Changing an antibody Fv against ribosome-binding factor A

The target is ribosome-binding factor A from Granulibacter bethesdensis: MSSRPPSSSGPAGIPKGAPSQRQLRVAEEIRHVLAGVFARQEFRDPELATTTFTINEVRISPDLKHATVFISRLGSSEIEPLLPNLKRVATYLRGEVAKVMRLRYAPELHFQPDSALEYAMHVDSLLRRPEVKRDLDE

The starting Fv, with VH and VL each numbered sequentially: VH: QVQLVQSGAEVKKPGASVKVSCKASGYNLFLSIINWMRQAPGQGLEWMGWISPFYGAITYADKFQGRVTFTLDTSISTAYMELSRLRSDDTAVYYCARSDIFSLYFAYWGQGTLVTVSS VL: DVVMTQSPLSLPVTLGQPASISCRSSQSLLSKYGLTFLHWYLQKPGQSPQLLIYLVSNRASGVPDRFSGSGSGTDFTLKISRVEAEDVGVYYCMQSVDLPFTFGQGTKLEIK

The predicted pose of the binder on its target:
Amino acid sequence: MSSRPPSSSGPAGIPKGAPSQRQLRVAEEIRHVLAGVFARQEFRDPELATTTFTINEVRISPDLKHATVFISRLGSSEIEPLLPNLKRVATYLRGEVAKVMRLRYAPELHFQPDSALEYAMHVDSLLRRPEVKRDLDE
Amino acid sequence: QVQLVQSGAEVKKPGASVKVSCKASGYNLFLSIINWMRQAPGQGLEWMGWISPFYGAITYADKFQGRVTFTLDTSISTAYMELSRLRSDDTAVYYCARSDIFSLYFAYWGQGTLVTVSS
Amino acid sequence: DVVMTQSPLSLPVTLGQPASISCRSSQSLLSKYGLTFLHWYLQKPGQSPQLLIYLVSNRASGVPDRFSGSGSGTDFTLKISRVEAEDVGVYYCMQSVDLPFTFGQGTKLEIK
Repeated sequence: MSSRPPSSSGPAGIPKGAPSQRQLRVAEEIRHVLAGVFARQEFRDPELATTTFTINEVRISPDLKHATVFISRLGSSEIEPLLPNLKRVATYLRGEVAKVMRLRYAPELHFQPDSALEYAMHVDSLLRRPEVKRDLDE
Repeated sequence: QVQLVQSGAEVKKPGASVKVSCKASGYNLFLSIINWMRQAPGQGLEWMGWISPFYGAITYADKFQGRVTFTLDTSISTAYMELSRLRSDDTAVYYCARSDIFSLYFAYWGQGTLVTVSS
Repeated sequence: DVVMTQSPLSLPVTLGQPASISCRSSQSLLSKYGLTFLHWYLQKPGQSPQLLIYLVSNRASGVPDRFSGSGSGTDFTLKISRVEAEDVGVYYCMQSVDLPFTFGQGTKLEIK
């Protein structure tokens, strides 16, 4: 038997709190664009220019105004020391996203370590839960 | 400097409502999950629920469902908790606490707001 | 709801001696994504709680290294290697693996 949707519905076929198909598509397009920008290594910042980054995942808010970018670096080095450097170029990167995706208004970019993905998955799982279970006839 | 500053103590009659504010500074409220806890005198901590601007989501603990409302005013970086139909056993210190959108531990706590419910 | 049980509830300790606080949960705190969502807070007299340890064993910023956390699954321990006067207060464990988030009853640490 299929699960029932939550007691208060989001878009058809998507549980409340889950990203829409539009959010998923936009997030993947942003990830693809950023991966290309970082692969070119054309930053003026010497630490960014000499580092190979992986854009592991992008998540976007429902209003499409904020994107969280999960990023790692090649090798065993921690990404956290480079987060300030990434923040300083965020406006530039936002411009690249807007240009390629032909957006009048690109989302604000928030860089996070790839290690935060496990936390993010856990948060996602919690946001999809209790109302559905409490309202279901079992 | 991450800070959460709560509104001052309140004394209420049974049946009234209280609205506690929690003003955030030093971080982006949009990237936060604001949690609300309370602590009755001499008792332990109790989670009341959370609100996430990023996910556009709110969860209330079952015990408070129907009596509590969480809201945000992002223009002034302030979260609110309103508890209605107050009873004497709602007398407690109410805390807001911040986690970011990925971590579910509370690194930053407000100073607490004592709400006293008495005849 | 996940029940969090602390022992002891009252812990008188001689200054300079070690202290140990146990926290047991009614279900595993290991998420399916590989993290164990067990945290420790200290509430000093007259203050709001402050984070000591997150994700079992990580010390929060500014927490002295005499505090350590350990455990897995359903059994967890907070240790203080040498108790100082400033360590007085009530210690709480908390789980954030499942809603609602729940705290242990608290362990009141006192200098005897």

All structures and binding effects described here are predicted by computation, and none is measured.

1. What do VH p.Trp50Phe and VL p.Ser96Tyr do together? Predicted binding is about unchanged, so the starting Fv remains the best design so far. The smaller VH ring keeps target Leu127 but loses Leu126. VL Tyr96 retains the hydrogen bond to target His122, which uses the binder's backbone and so need not depend on serine.

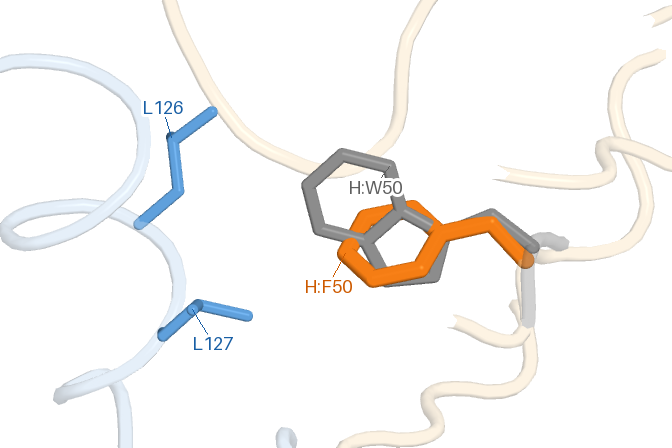
VH p.Trp50Phe, with the old side chain gray, the new one orange, and target Leu126 and Leu127 blue. Throughout, dashed lines are the polar contacts of just the one model drawn; the discussion ignores those that don't recur across predictions.

2. How do VH p.Leu31Thr, VH p.Phe102Met and VL p.Phe37Thr fare? They are expected to hurt binding. Originally, VH Leu31 rests on target His110, VL Phe37 on target His122, and VH Phe102 on target Thr68, Phe70, Gln112, Tyr119 and Ala120. Reducing hydrophobic bulk may weaken this packing, but the new complex cannot be modelled reliably.

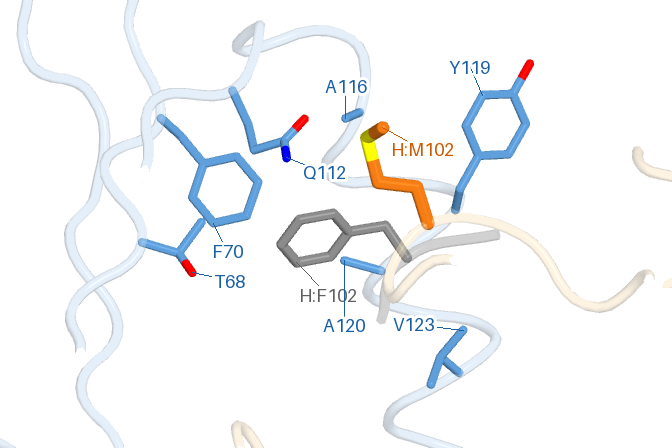
VH p.Phe102Met beside target Thr68, Phe70, Gln112 and Tyr119.

3. What follows from VH p.Phe30Leu, VH p.Phe102Ser and VL p.Ser31Lys? Predicted binding is reduced. The design removes the ring of VH Phe102 and that of VH Phe30, which lies against target His66, and adds charge where VL Ser31 meets target His122. With the new geometry uncertain, no single change can be blamed.

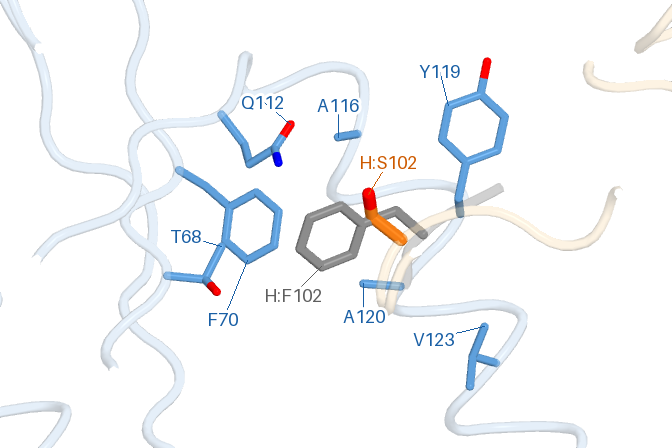
VH p.Phe102Ser near target Phe70, Gln112 and Ala120.

4. What if VH p.Ile101Leu, VH p.Phe102Leu and VL p.Phe37Leu are combined? They are predicted to be tolerated, without a gain. VH Ile101 only grazes target Thr68 and Val123, so it has little to lose. Leucine may preserve enough hydrophobic surface in place of each phenylalanine, though its contacts are unresolved.

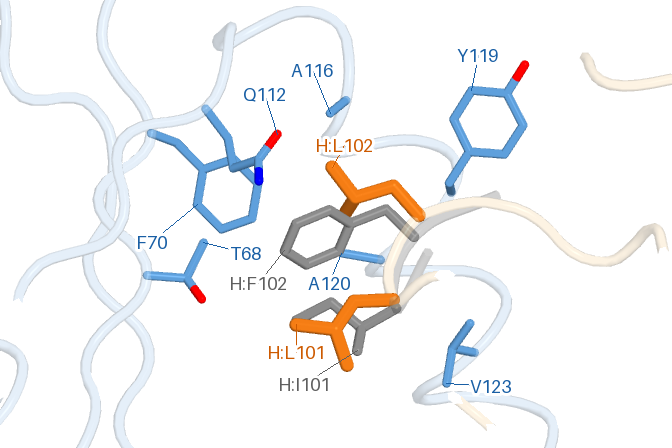
VH p.Ile101Leu and p.Phe102Leu with target Thr68, Phe70 and Val123.

5. And VH p.Ile101Leu and VL p.Phe37Leu with VH p.Phe102Lys? This set is predicted to destabilize the complex. It differs from design 4 only at VH 102, which points to the lysine. The binder's placement is doubtful, but a charge plausibly suits the largely nonpolar patch around target Phe70 poorly.

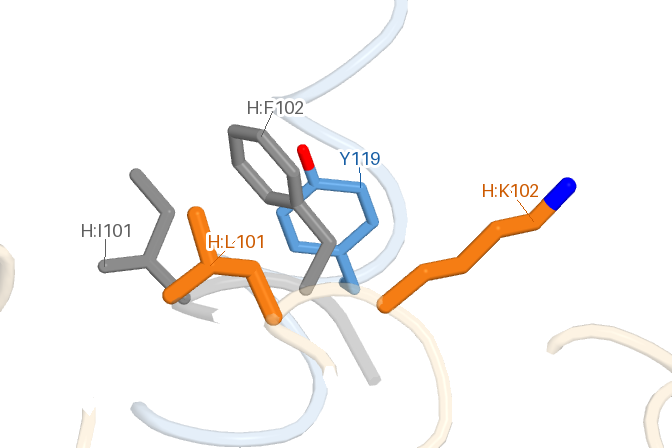
VH p.Phe102Lys and p.Ile101Leu near target Tyr119, with the old binder laid onto the new pose.

6. What comes of VH p.Phe30Tyr with VH p.Phe102Leu? Predicted binding stays about level. Tyrosine retains an aromatic ring at the position facing target His66, and leucine keeps VH 102 hydrophobic. That may explain the tolerance, although no dependable structure confirms it.

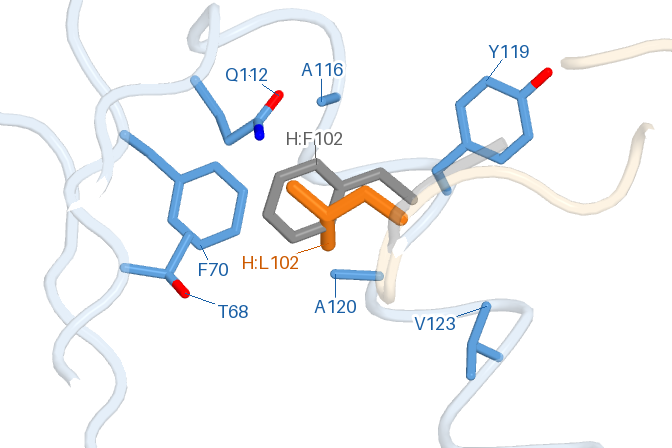
VH p.Phe102Leu beside target Phe70, Gln112 and Tyr119.

7. How does the Fv respond to VH p.Ile101Tyr, VH p.Phe102Ser and VL p.Asp98Gln? The combination is predicted to be tolerated. It gives up both the VH Phe102 ring and the charge pairing VL Asp98 with target Arg129. Since the same serine appears in the less favorable design 3, neighboring VH Tyr101 might compensate, but other changes differ too and the new contacts are unknown.

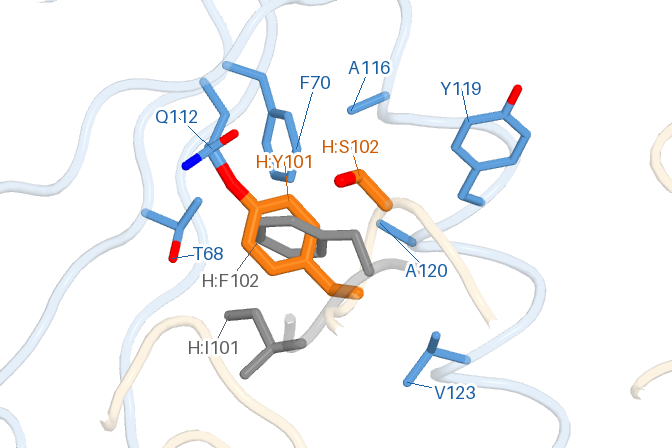
VH p.Phe102Ser and p.Ile101Tyr with target Thr68, Phe70 and Ala120.

8. What does VH p.Leu31Asn do alone? It is predicted to be damaging. A polar amide replaces the hydrophobic side chain lying against target His110. Lost packing is a reasonable inference in this setting, though the model cannot place the altered binder with confidence.

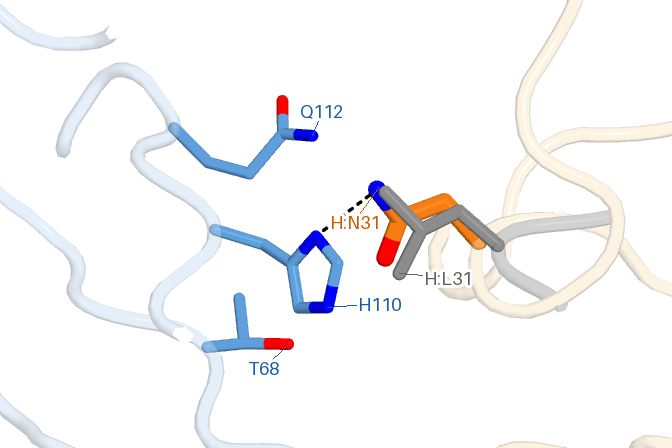
VH p.Leu31Asn near target Thr68, His110 and Gln112.

9. What about VH p.Leu104Phe with VL p.Tyr33Gln? Predicted binding is essentially unchanged. The larger VH Phe104 reaches target His122 and Leu126 as well as Val123, while VL Gln33 keeps target Met121 but loses Glu118 and His122. VH Phe102 also leaves target Tyr119 and Ala120. Gains and losses may cancel.

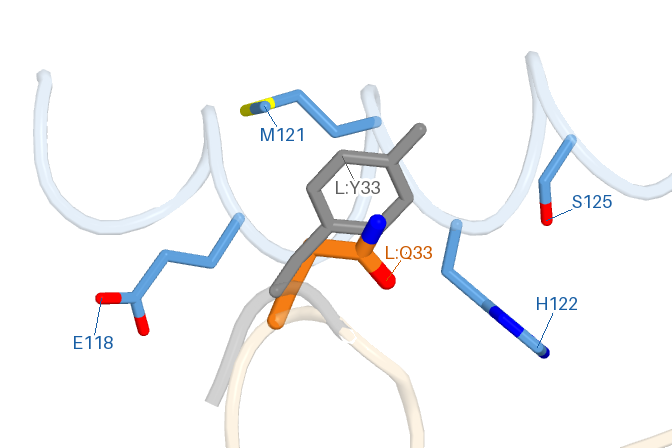
VL p.Tyr33Gln beside target Glu118, Met121 and His122.

10. Where do VH p.Leu31Asn, VH p.Ile101Leu and VL p.Asp98Glu lead? Predicted binding is probably reduced. The latter two changes are conservative, whereas the first removes the leucine against target His110. Design 8 makes that change a suspect, but there is no trustworthy geometry to check.

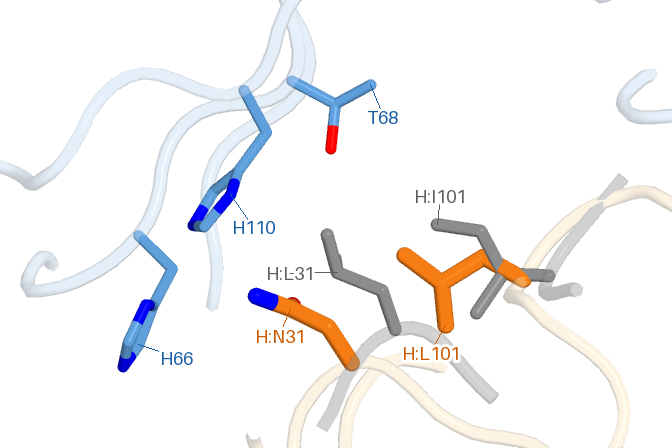
VH p.Leu31Asn and p.Ile101Leu with target His66, Thr68 and His110.

11. What is the effect of VH p.Phe102Asp and VL p.Phe37Val? The pair is expected to hurt binding. Aspartate would be costly to bury beside target Phe70, and valine offers target His122 less surface than phenylalanine does. Either could matter, and the new arrangement is unclear.

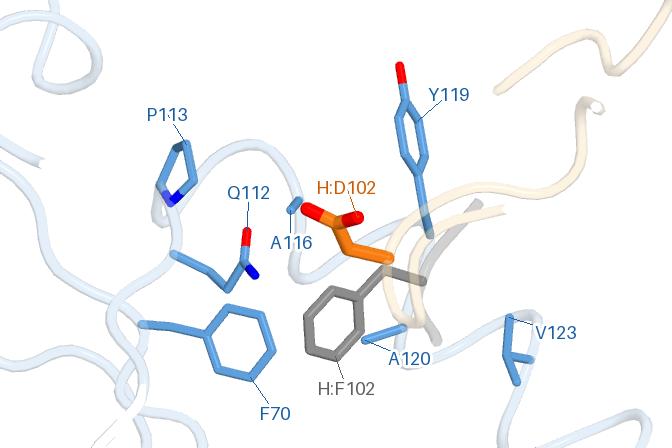
VH p.Phe102Asp near target Phe70, Gln112 and Ala116.

12. What happens when VH p.Leu31Asn accompanies VH p.Phe102Leu? Together they are predicted to be tolerated. VH Asn31 loses target His110, and VH Leu102 touches target Phe70, Gln112 and Ala116. The binder shifts, bringing VH Ile51 onto target Ile14. This rearrangement may offset the cost seen for the asparagine alone.

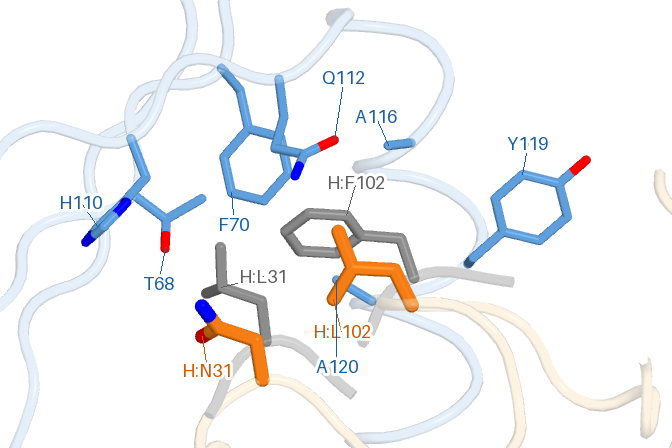
VH p.Phe102Leu and p.Leu31Asn with target Phe70, His110 and Gln112.

13. How do VH p.Tyr55Asp, VL p.Phe37His and VL p.Leu99Trp compare with the best design so far? Predicted binding is much the same. Beforehand, VH Tyr55 covers target Val123 and Leu127, VL Phe37 meets target His122, and VL Leu99 touches target Leu126 and Pro130. The new contacts are too uncertain to explain the tolerance.

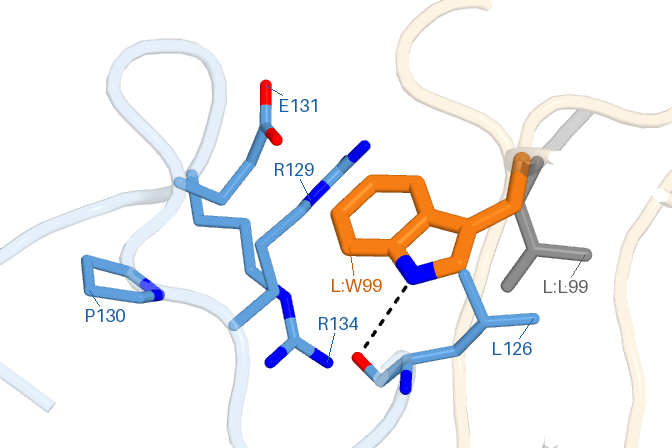
VL p.Leu99Trp beside target Leu126, Arg129 and Pro130.

14. What does pairing VH p.Phe102Leu with VL p.Asp98Glu do? It leaves predicted binding about unchanged. In a shifted complex, VH Leu102 keeps target Phe70, Gln112 and Ala120. VL Glu98 retains its charge yet loses the salt bridge to target Arg129, suggesting that this bridge is dispensable.

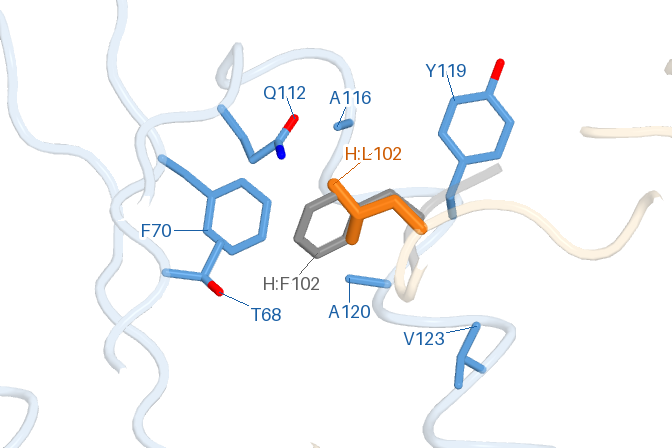
VH p.Phe102Leu near target Phe70, Gln112 and Ala120.

15. And VH p.Phe102Leu with VH p.Tyr105His? The predicted effect is neutral, leaving the starting Fv as the best design so far. VH His105 hydrogen-bonds to target Tyr119, whereas the old tyrosine has no lasting partner. However, VH Leu102 covers less of the target, and the binder moves, taking VH Phe54 off target Ile60 and Ser61. These losses may balance the new bond.

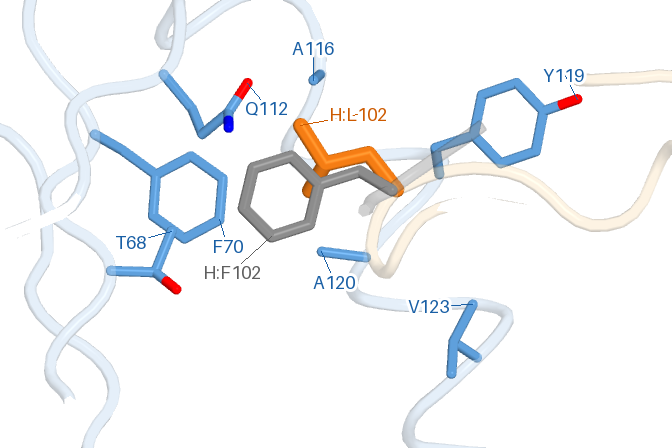
VH p.Phe102Leu with target Phe70, Gln112 and Ala116.

16. What results from VH p.Leu104Ile and VH p.Tyr105Asn? Predicted binding is improved, and both changes are carried forward. Their own contacts do not explain it: VH 104 still touches target Val123, and VH 105 still has no consistent partner. The benefit may be indirect, as VH Tyr55 gains target Asp124, VH Ser103 gains target Tyr119 and VL Leu99 gains target Arg129, although VH Phe102 loses target Tyr119 and Ala120.

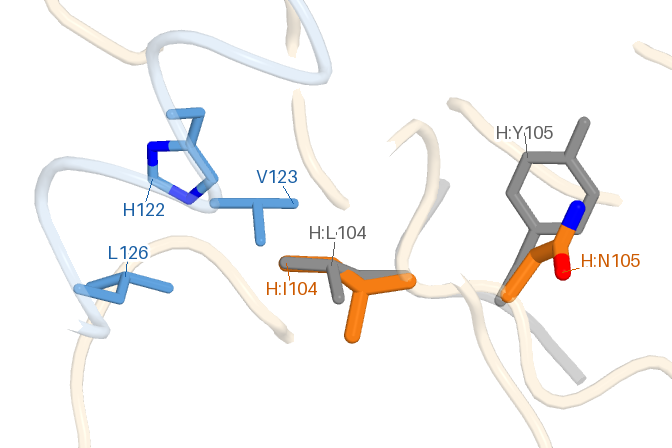
VH p.Leu104Ile and p.Tyr105Asn near target His122, Val123 and Leu126.

17. On this background, what do VH p.Phe102Lys, VL p.Phe37Leu and VL p.Val97Tyr do? They are predicted to destabilize the complex, so design 16 stays. The binder shifts, and VH 102 trades its packing against target Thr68, Phe70 and Gln112 for a salt bridge to target Glu80. Both VL replacements contact target His122. The bridge apparently fails to repay the lost packing, consistent with design 5.

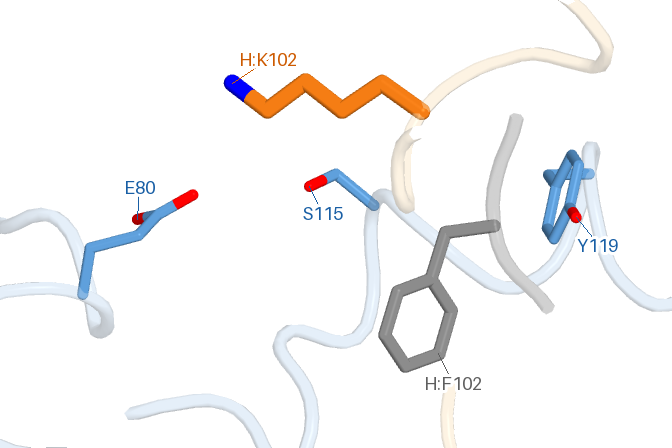
VH p.Phe102Lys with target Glu80, Ser115 and Tyr119, the old binder laid onto the new pose.

18. How do VH p.Pro53Tyr, VH p.Ile101Tyr and VL p.Ser96Thr fare? They are predicted to be advantageous and join the best design so far. VH Tyr53 hydrogen-bonds to target Asp63, where proline makes no regular contact. VH Tyr101 turns a glancing touch into packing against target Arg59, Thr68, Phe70 and Ala120, with a hydrogen bond to Arg59. VL Thr96 keeps the backbone bond to target His122. The tyrosines plausibly fill unused space, but neither is tested alone.

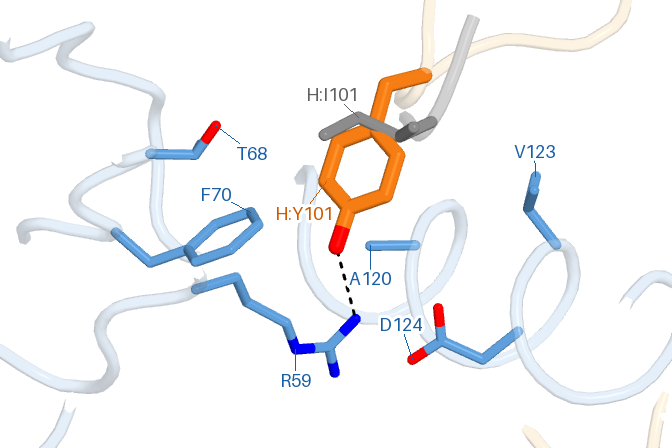
VH p.Ile101Tyr among target Arg59, Thr68, Phe70 and Ala120.

19. What does VL p.Asp98Trp do on its own? It is expected to help binding, and it is kept. The salt bridge to target Arg129 disappears and tryptophan finds no stable target partner, so local contacts do not explain the gain. Elsewhere, VH Ile58 meets target Ile14, while VH Thr71 touches target Ala12 and VH Leu72 forms a backbone hydrogen bond with it. These may outweigh the hydrogen bonds lost from VH Tyr101 to target Arg59 and from VL Val97 to target His122.

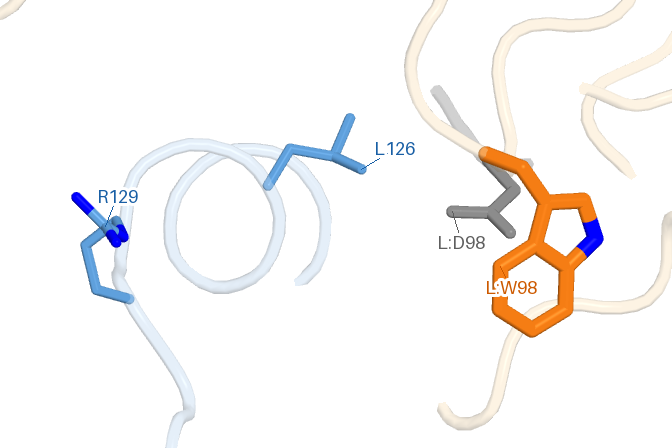
VL p.Asp98Trp near target Leu126 and Arg129.

Design 19 is the best overall, with greatly improved predicted binding over the start and an interface modelled with moderate confidence. It carries VH p.Pro53Tyr, p.Ile101Tyr, p.Leu104Ile and p.Tyr105Asn, plus VL p.Ser96Thr and p.Asp98Trp.

Its sequence is: VH: QVQLVQSGAEVKKPGASVKVSCKASGYNLFLSIINWMRQAPGQGLEWMGWISYFYGAITYADKFQGRVTFTLDTSISTAYMELSRLRSDDTAVYYCARSDYFSINFAYWGQGTLVTVSS VL: DVVMTQSPLSLPVTLGQPASISCRSSQSLLSKYGLTFLHWYLQKPGQSPQLLIYLVSNRASGVPDRFSGSGSGTDFTLKISRVEAEDVGVYYCMQTVWLPFTFGQGTKLEIK

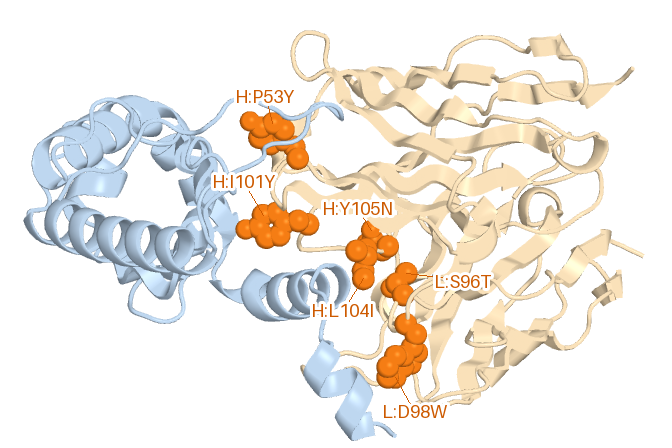
The final complex, with the target pale blue, the binder pale orange and side chains that differ from the start as orange spheres.

The predictions favor aromatic and hydrophobic coverage of both the target's strands and its helix from Ala116 to Leu127. VH Tyr101 and Phe102 span the two at target Thr68, Phe70 and Ala120. VH Phe30, Tyr53 and Phe54 surround target His66, and VH Leu31 covers target His110. Along the helix, VL Tyr33, Leu35, Phe37 and Leu55 share the patch around target Tyr119 and His122, while VH Trp50 and Tyr55 and VL Leu99 and Phe101 cover the one around target Leu126 and Leu127.

Tyrosine appears suited to sites that offer a polar partner beside a packing surface: VH Tyr53, Tyr55 and Tyr101 hydrogen-bond to target Asp63, Asp124 and Thr68, respectively. The predictions also favor VH Ile104 with Asn105, and VL Trp98 over the original salt bridge, for reasons that may be indirect.

They favor keeping VH 102 as phenylalanine, with leucine tolerated in every combination tried. The things to avoid are a charge at that position, even one that finds a salt bridge, and asparagine at VH 31 as a lone change.